Student: The target is a bacterial LysR regulatory protein (HTH motif and LysR substrate-binding domain).

Target sequence: MLNISVRQLHYFLALVQAGSFSRAAEAIGVTQSTLSAAIQALEAELGATLIDRTGRRMQMLPAGEDFLARARDIVALIEELPEHARQAEHPLTTRLRMGVIPSIAPFLLPKVLPATAKAFPELQLTVREGLTRSLLESLRSGTLDVALVAHPYDLDEFEIAEIGRDPFLLAVRRDHALANRDSVEASDIDDQPFLLLETGHCLREHVMAAIGSKPAQMSGDVHATSIMTLVQLVQFGMGVTLLPQLAIKAGVTRGTDLSVVPYEGKYNFRSLVLAWRTNAARRNEFQLFANHLRSNCLQDV

Starting binder: MKIRIEIDIEDLDGEQLFILIVVRNKEKLSDKEAAEVLKKLDKELEGKSPEEKREYLEKLNDAYGFITIENGRVTVEFDL

Computed backbone of the complex, before any changes:
Amino acid sequence: MLNISVRQLHYFLALVQAGSFSRAAEAIGVTQSTLSAAIQALEAELGATLIDRTGRRMQMLPAGEDFLARARDIVALIEELPEHARQAEHPLTTRLRMGVIPSIAPFLLPKVLPATAKAFPELQLTVREGLTRSLLESLRSGTLDVALVAHPYDLDEFEIAEIGRDPFLLAVRRDHALANRDSVEASDIDDQPFLLLETGHCLREHVMAAIGSKPAQMSGDVHATSIMTLVQLVQFGMGVTLLPQLAIKAGVTRGTDLSVVPYEGKYNFRSLVLAWRTNAARRNEFQLFANHLRSNCLQDV
Amino acid sequence: MKIRIEIDIEDLDGEQLFILIVVRNKEKLSDKEAAEVLKKLDKELEGKSPEEKREYLEKLNDAYGFITIENGRVTVEFDL
């Protein structure tokens, strides 16, 4: 009879997360010797060594990497059991851990969270902002339940629910030749200095896809750290950019000398999606939350 | 509803602070007021190192008392 305990799995996951026995033991409130003994017992039960401790620093062995992925899945399913048992009668009344990307969170959450509190007053919602890659890793490891991200992106390993489409609009100074157009196409901006967010933002990649071939950039050394910085750079006359409608509706261009113009290029929108692990025990609850977001996200803003 | 907001301090910017302040205060800002707050917060954090961001948050926490900063993570908890 295989005798692996949930505690052993939690200790292993904590060890991997912390990167050292001493930090992991502190994080989970046990002695280092207790943690080490638990890991040795797990390895003995598996008949495999997961962690190489012969050097100064611990290292994960190949068997440990394989076991890590499966241990994350098992612990996530176990942690979902209490909520799953209750969800048939009382969905969205317990903990929900949601990741949200930076180009969505500040423009959506101020409107959606009050609506959520009204609809689900017993919900215990945790919100964590992070870049898409980090949020997806948190879904894999079970430290997040759902992630609100944007498509296109490689989400094939997850279940997704579409929340809505978020078109891009051209932002220019009010005195720019394009400011009075009914709409613009990619060819209208090919020769314009085009401003982008820093590398690492998924919105940057979506905007680059929307404009097609690379337009001439001013020196390539003007990169905005945020949407607000992009707005300021356009206002100073340094170029033009595409902004998501979500940000514009939230007011990022109000009180500025900017005009926004519909953009008719290819890929002129992104899709907002809620993602979660495949076969999650709480998937019906996550779909209910997605329906709530869909109803309150882009129609009321 | 109980809400908890967590941000890595390395990623903290004015847009994330805007979420914390606007949602926590529970007052509805006009679109004009919200734009001014967001603009000010973004300017305050632009170009700051993680240590400078920590110092700024400690000043905010002295004034507001709802921010916890531990292990490079900013946490705010409240009922909404």
């Amino acid at each position: 009879m295989l005798n692996i305990s949930v505690r052993q799995l939690h200790y292993f996951l904590a060890l991997v997360q912390a990167g050292s026995f001493s930090r992991a033991a502190e994080a989970i409130g046990v002695t280092q010797s207790t943690l080490s003994a638990a890991i040795q017992a797990l390895e003995a039960e598996l008949g495999a060594t997961l962690i190489d401790r012969t050097g100064r620093r611990m290292q994960m062995l190949p068997a440990g990497e394989d076991f890590l992925a499966r241990a994350r899945d098992i612990v996530a399913l176990i942690e979902e059991l209490p909520e799953h048992a209750r969800q048939a009668e009382h969905p969205l009344t317990t903990r929900l851990r949601m990741g949200v990307i930076p180009s969505i969170a500040p423009f959506l959450l101020p409107k959606v969270l009050p609506a959520t509190a009204k609809a689900f007053p017993e919900l215990q919602l945790t919100v964590r902002e992070g870049l898409t890659r980090s949020l997806l890793e948190s879904l894999r490891s079970g430290t997040l339940d759902v992630a609100l991200v944007a498509h296109p992106y490689d989400l094939d390993e997850f279940e997704i629910a579409e929340i809505g489409r978020d078109p891009f609009l051209l932002a220019v100074r009010r005195d720019h030749a394009l400011a009075n157009r009914d709409s613009v196409e990619a060819s209208d901006i090919d020769d314009q200095p085009f401003l982008l967010l820093e590398t690492g933002h998924c919105l940057r990649e979506h905007v680059m896809a929307a404009i097609g071939s690379k337009p001439a950039q001013m020196s390539g050394d003007v990169h905005a750290t945020s949407i607000m910085t992009l707005v300021q750079l356009v206002q100073f006359g340094m170029g033009v950019t595409l902004l998501p409608q979500l940000a514009i509706k939230a007011g990022v261009t109000r009180g500025t000398d900017l005009s926004v113009v519909p953009y008719e290029g290819k890929y002129n929108f992104r899709s907002l999606v809620l993602a979660w692990r495949t076969n999650a025990a709480r998937r019906n609850e996550f779909q209910l939350f997605a329906n709530h977001l869909r109803s309150n996200c882009l129609q009321d803003v | 509803m109980k809400i908890r907001i967590e941000i890595d301090i390395e990623d903290l910017d004015g847009e994330q602070l805007f979420i914390l302040i606007v949602v926590r205060n529970k007052e509805k800002l006009s679109d004009k007021e919200a734009a001014e707050v967001l603009k000010k917060l973004d300017k305050e954090l632009e170009g700051k190192s993680p240590e400078e961001k920590r110092e700024y948050l400690e000043k905010l926490n002295d004034a507001y008392g709802f921010i916890t900063i531990e292990n490079g993570r900013v946490t705010v908890e409240f009922d909404l």

All structures and outcomes here are predicted, not measured.

Ile3→Ala, Asp13→Tyr, Gln16→Lys and Leu38→Val in the binder: good idea or bad idea?

Tutor: Bad idea; predicted binding drops sharply. Ile3, in the first strand, rested on the target's Leu113, and Leu38, in the second helix, on its Met228. Shrinking both may cost hydrophobic contact, but Gln16 beside the target's Glu129 and loop residue Asp13 also change, and no reliable pose emerges to separate the effects.

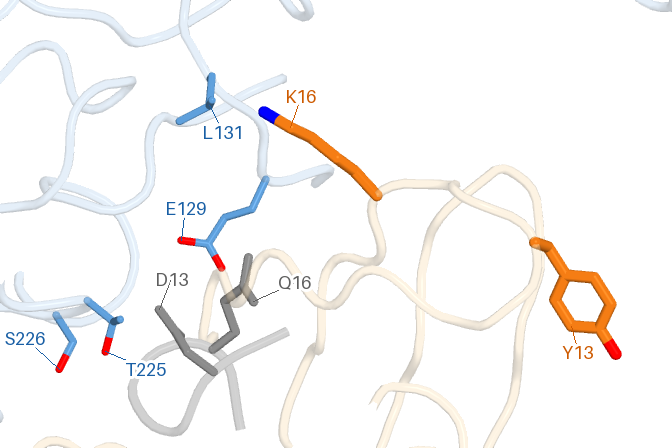
Asp13→Tyr and Gln16→Lys overlaid on the earlier pose near Glu129, Thr225 and Ser226, with old side chains gray, new ones orange and target residues blue. Throughout, dashed lines are the polar contacts of just the one model drawn; some don't hold up in repeat predictions, and the text doesn't count them.

Student: Could Glu15→Ala with Asp31→Glu boost predicted affinity?

Tutor: Yes, it likely does, and this becomes the best design so far. In the first helix, Ala15 keeps the target's Pro106 but gives up Glu15's hydrogen bonds to the backbone of target Ile227 and Met228. Glu31, in the second helix, preserves the salt bridge to the target's Arg254. Perhaps burying a charge at 15 cost more than those bonds repaid.

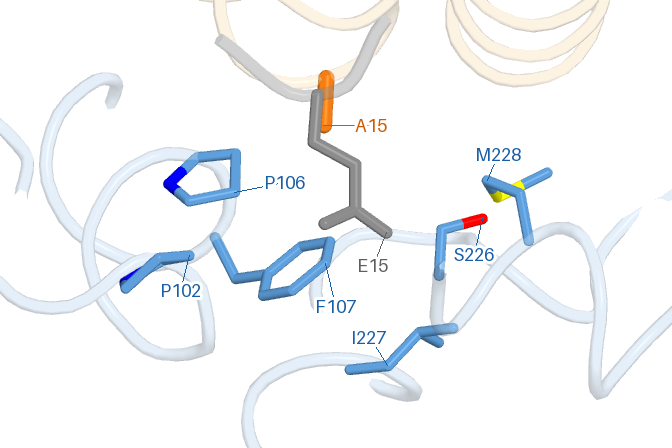
Glu15→Ala near the target's Pro106, Ile227 and Met228.

Student: Is the Ile5→Gln, Ala15→Glu variant predicted to bind more tightly or more loosely than the best design so far?

Tutor: Far more loosely, with no dependable pose. The starting binder docked with Glu15, so suspicion falls on Gln5. Ile5 only grazed the target's Val127, but its greasy side chain may support the binder's first strand.

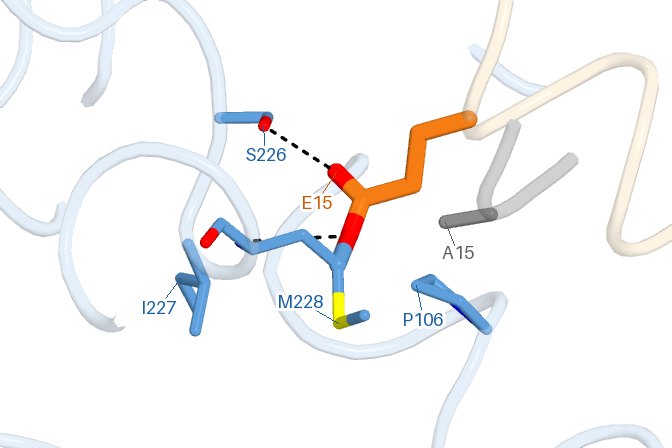
Ala15→Glu near the target's Pro106, Ser226 and Met228.

Student: Ile19→Met and Ala34→Gln: good idea or bad?

Tutor: Good idea; predicted affinity rises, and both carry forward. In the first helix, Ile19 touched the target's Ala105 and Pro106. The longer, flexible Met19 also reaches Leu109 and Pro110, plausibly covering that nonpolar patch better. Position 34 makes no consistent contact before or after.

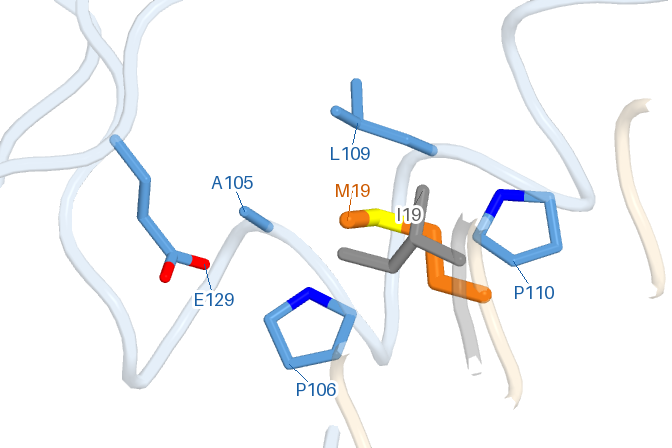
Ile19→Met beside the target's Ala105, Pro106, Leu109 and Pro110.

Student: Could Lys2→Glu with Ile5→Glu strengthen predicted binding?

Tutor: No, it likely weakens it greatly, and the pose becomes uncertain. Lys2 made backbone hydrogen bonds to the target's Leu123 and Leu125, while Ile5 lay against its Val127. Both polar replacements at 5 have now accompanied a lost pose, suggesting it needs a hydrophobic residue, though neither came alone.

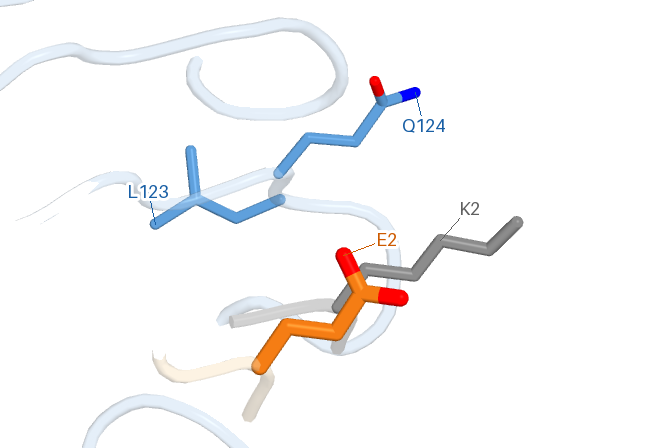
Lys2→Glu overlaid on the earlier pose near the target's Leu123 and Gln124.

Student: Does Met1→Ile with Glu6→Lys make the modelled binding tighter or looser?

Tutor: Looser. Ile1 still touches the target's Thr116, Ala117 and Leu123, but loses Met1's side-chain contact with Pro121. Lys6 keeps the backbone bonds, yet puts a positive charge by the target's Arg128. Shorter reach or repulsion could be responsible.

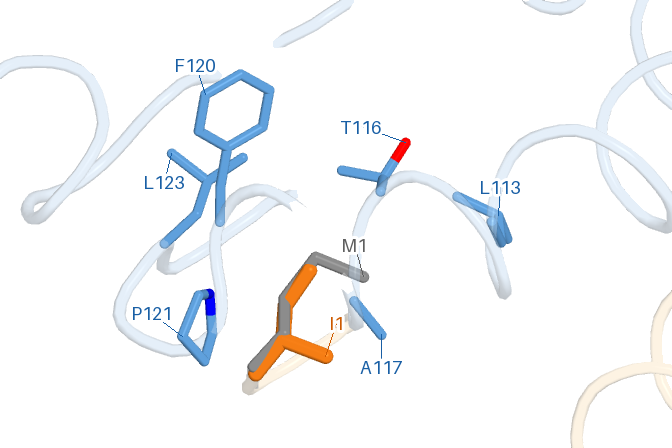
Met1→Ile among the target's Thr116, Ala117, Pro121 and Leu123.

Student: Is Ile3→Met with Leu38→Asp a good idea?

Tutor: A bad one; predicted binding falls steeply, leaving no trustworthy pose. Ile3 met the target's Leu113, and Leu38 its Met228. Methionine stays nonpolar, whereas aspartate brings charge to a greasy contact, making Asp38 the likelier cause.

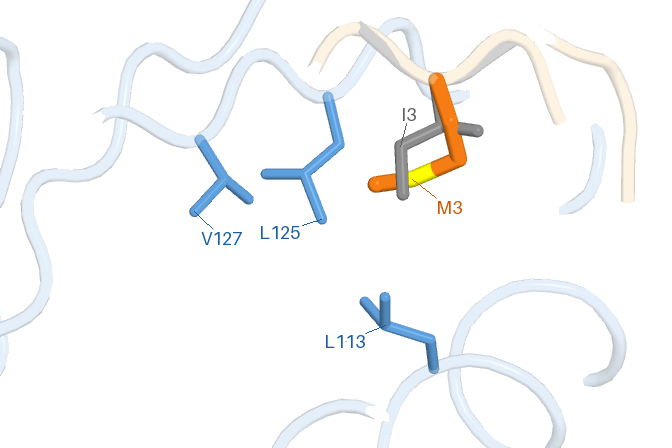
Ile3→Met near the target's Leu113, Leu125 and Val127.

Student: Could Glu6→Leu, Met19→Ala and Glu31→Lys raise predicted affinity?

Tutor: No, they likely lower it. Leu6 retains the strand's backbone bonds, but little Ala19 loses the target's Ala105 and Leu109, and Lys31 sets a like charge against its Arg254. The latter two are plausible liabilities.

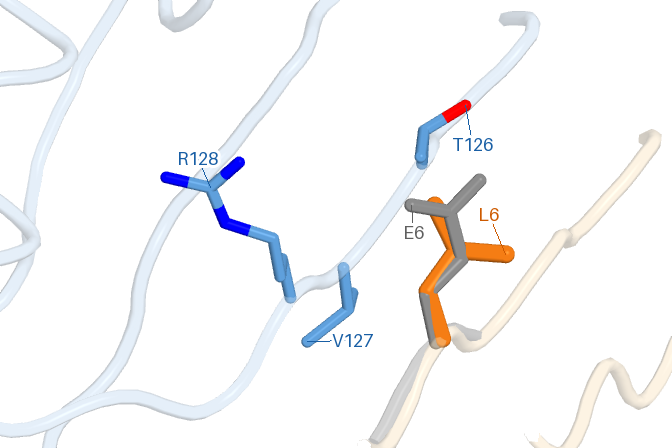
Glu6→Leu beside the target's Thr126, Val127 and Arg128.

Student: With Lys2→Thr and Ile7→Tyr, is tighter or looser binding expected?

Tutor: Looser. Thr2 keeps both backbone bonds, and Tyr7, like Ile7, only brushes the target's Glu129. The binder's neighbouring Glu6 loses its backbone bond to Glu129, so the strand pairing may be fraying.

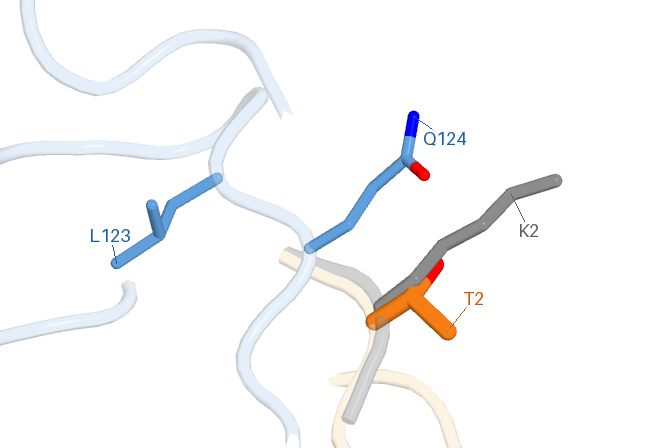
Lys2→Thr beside the target's Leu123 and Gln124.

Student: Gln16→His, Lys32→Asp and Lys39→Arg: good idea or bad?

Tutor: Good idea; computed affinity rises, making this the best design so far. His16 preserves the hydrogen bond to the target's Glu129. In the second helix, Asp32 forms a salt bridge with the target's Arg254, where Lys32 had no lasting contact. Arg39 bonds to that arginine's backbone and rests on target Gly255, which Lys39 merely skimmed. Better complementarity to this loop probably helps.

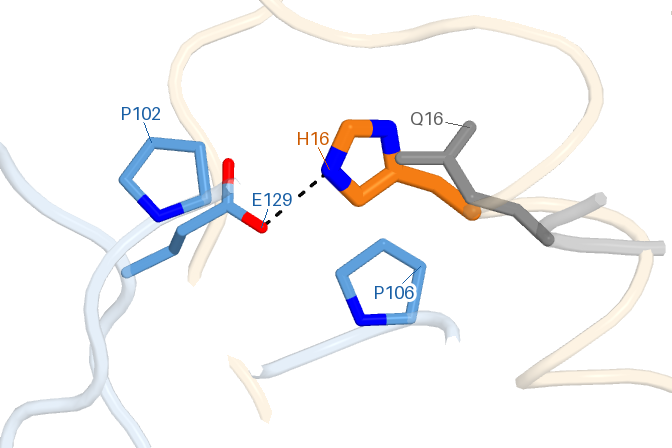
Gln16→His near the target's Pro102, Pro106 and Glu129.

Student: Could Arg4→Ala, Met19→Val and Glu31→Ile improve predicted binding?

Tutor: No, they likely reduce it. Ala4 keeps its backbone bonds but no longer touches the target's Thr126. Val19 holds the target's Pro110 while losing Pro106 and Leu109, and Ile31 cannot form the salt bridge to its Arg254. Any of these losses could matter.

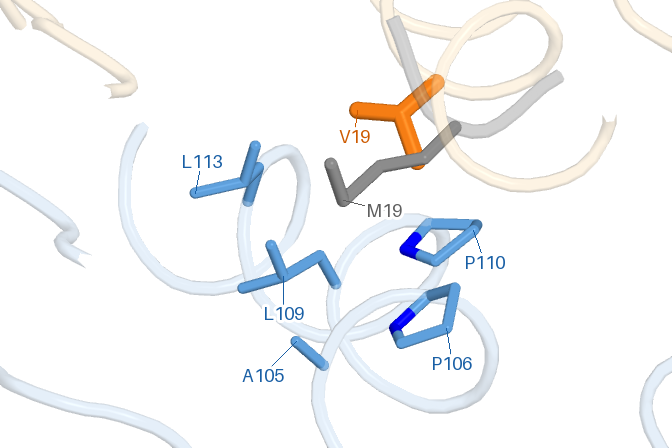
Met19→Val near the target's Pro106, Leu109 and Pro110.

Student: Is the Ile5→Met, Glu70→Val variant predicted to be tighter or looser?

Tutor: Looser. Met5 grazes the target's Leu113 and Val127 as Ile5 did, and position 70, in the second strand, has no stable contact either way. Elsewhere, the binder's Asp13 loses a hydrogen bond to target Ser226, and Ala15 leaves target Phe107. The mutated sites' own contacts don't explain the drop.

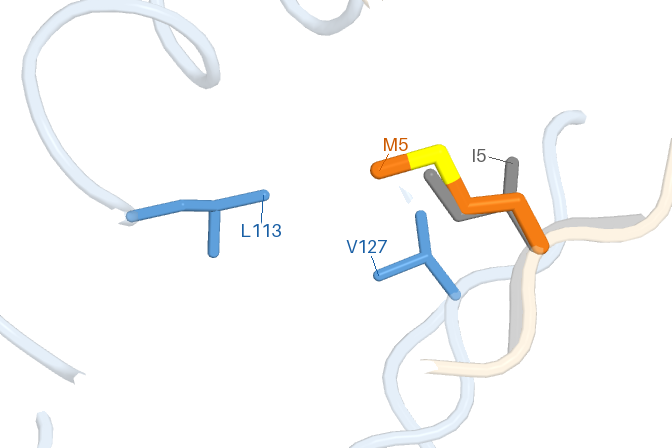
Ile5→Met near the target's Leu113 and Val127.

Student: Ile3→Leu and Phe18→Leu: good idea or bad?

Tutor: Good idea; predicted affinity rises, and both are kept. Leu3 retains the target's Leu113 and adds Leu125, suggesting that branching farther from the backbone fits better here. Position 18, in the first helix, makes no regular target contact, though it could act indirectly.

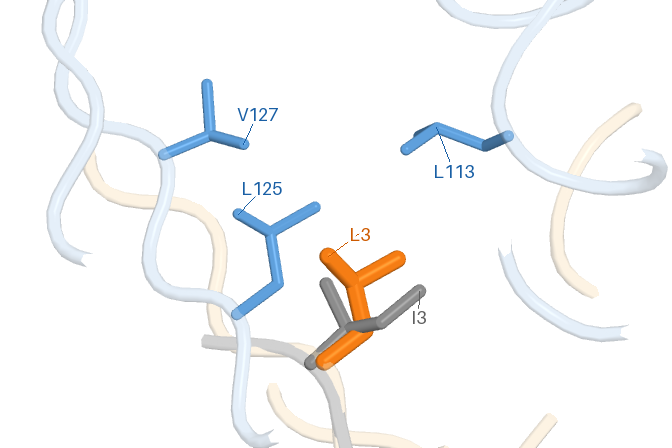
Ile3→Leu beside the target's Leu113, Leu125 and Val127.

Student: Could Glu6→Trp, Asp11→Tyr, Glu31→Gln and Arg39→Asn boost modelled affinity?

Tutor: No, they likely reduce it. Trp6 adds no new contact, and Tyr11, in a loop, hardly reaches the target. Gln31 trades the salt bridge with the target's Arg254 for a hydrogen bond, while the shorter Asn39 loses target Val252 and Thr256. A weaker hold on that loop is a reasonable explanation.

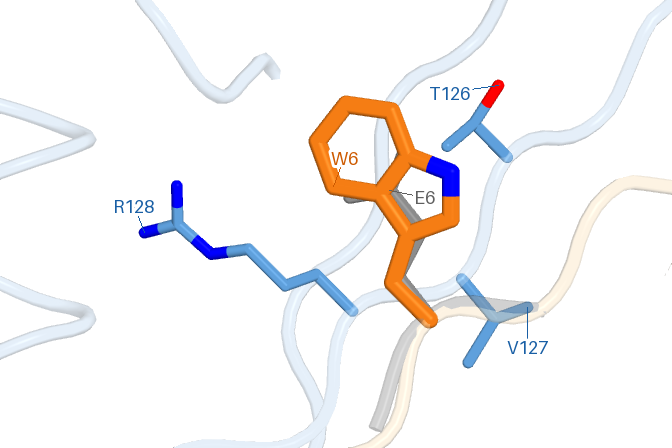
Glu6→Trp beside the target's Thr126, Val127 and Arg128.

Student: With Leu12→Phe, Val22→Met, Ala35→Gly and Asp42→Gln, is predicted binding tighter or looser?

Tutor: Tighter, so these carry forward. Phe12 has no steady target contact, and Met22 keeps the target's Pro110. Gly35 has less contact with its Arg254, and Gln42 stays on its Met228 but loses the hydrogen bond to Gln232. The gain may be indirect: the binder's Met1, Val23 and Glu31 pick up target Leu125, Pro110 and Lys249, respectively.

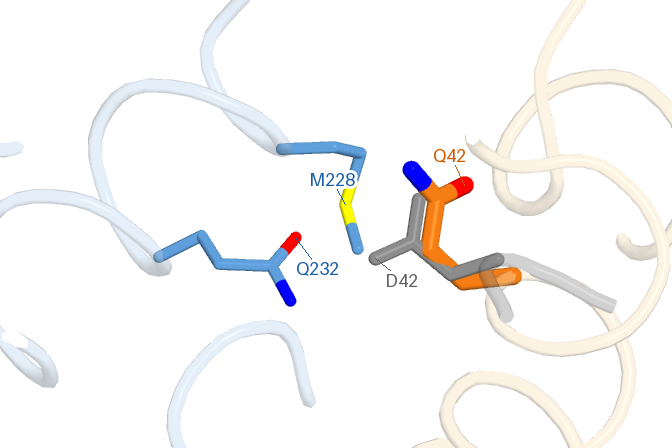
Asp42→Gln near the target's Met228 and Gln232.

Student: Which design is best overall?

Tutor: That last variant, predicted to bind far better than the start, with a confidently modelled interface.

Final binder: MKLRIEIDIEDFDGAHLLMLIMVRNKEKLSEDEQGEVLRKLQKELEGKSPEEKREYLEKLNDAYGFITIENGRVTVEFDL

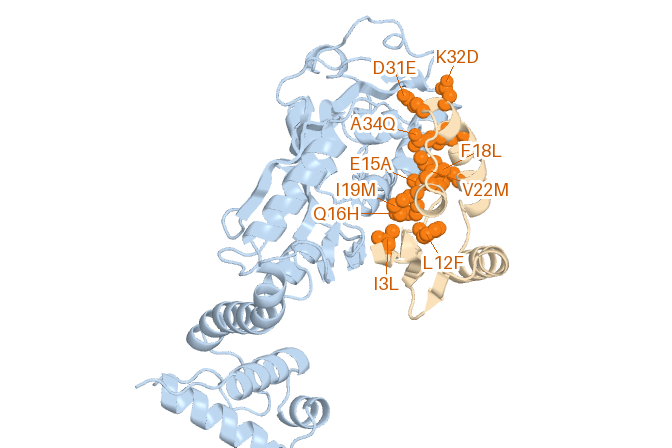
The final complex, with the target pale blue, the binder pale orange and side chains that differ from the start as orange spheres.

Student: What does this target want from a binder?

Tutor: The predictions favor a strand whose positions 2, 4 and 6 pair through their backbone with target residues 123 to 129. Nonpolar side chains fill in alongside: Met1 by the target's Ala117, Leu3 on its Leu113 and Leu125, and Ile5 in support.

On the binder's helices, they favor small Ala15 and long Met19 over the target's Pro106 to Pro110, His16 bonding to its Glu129, and Leu38 on its Met228. Acidic residues at 31 and 32 complement the target's Arg254, while Arg39 reaches that loop's backbone.

Mutations came in groups, so individual preferences are inferences. The predictions argue against polar residues at 5, shrinking 3 or 19, shrinking or charging 38, and removing the negative charge at 31.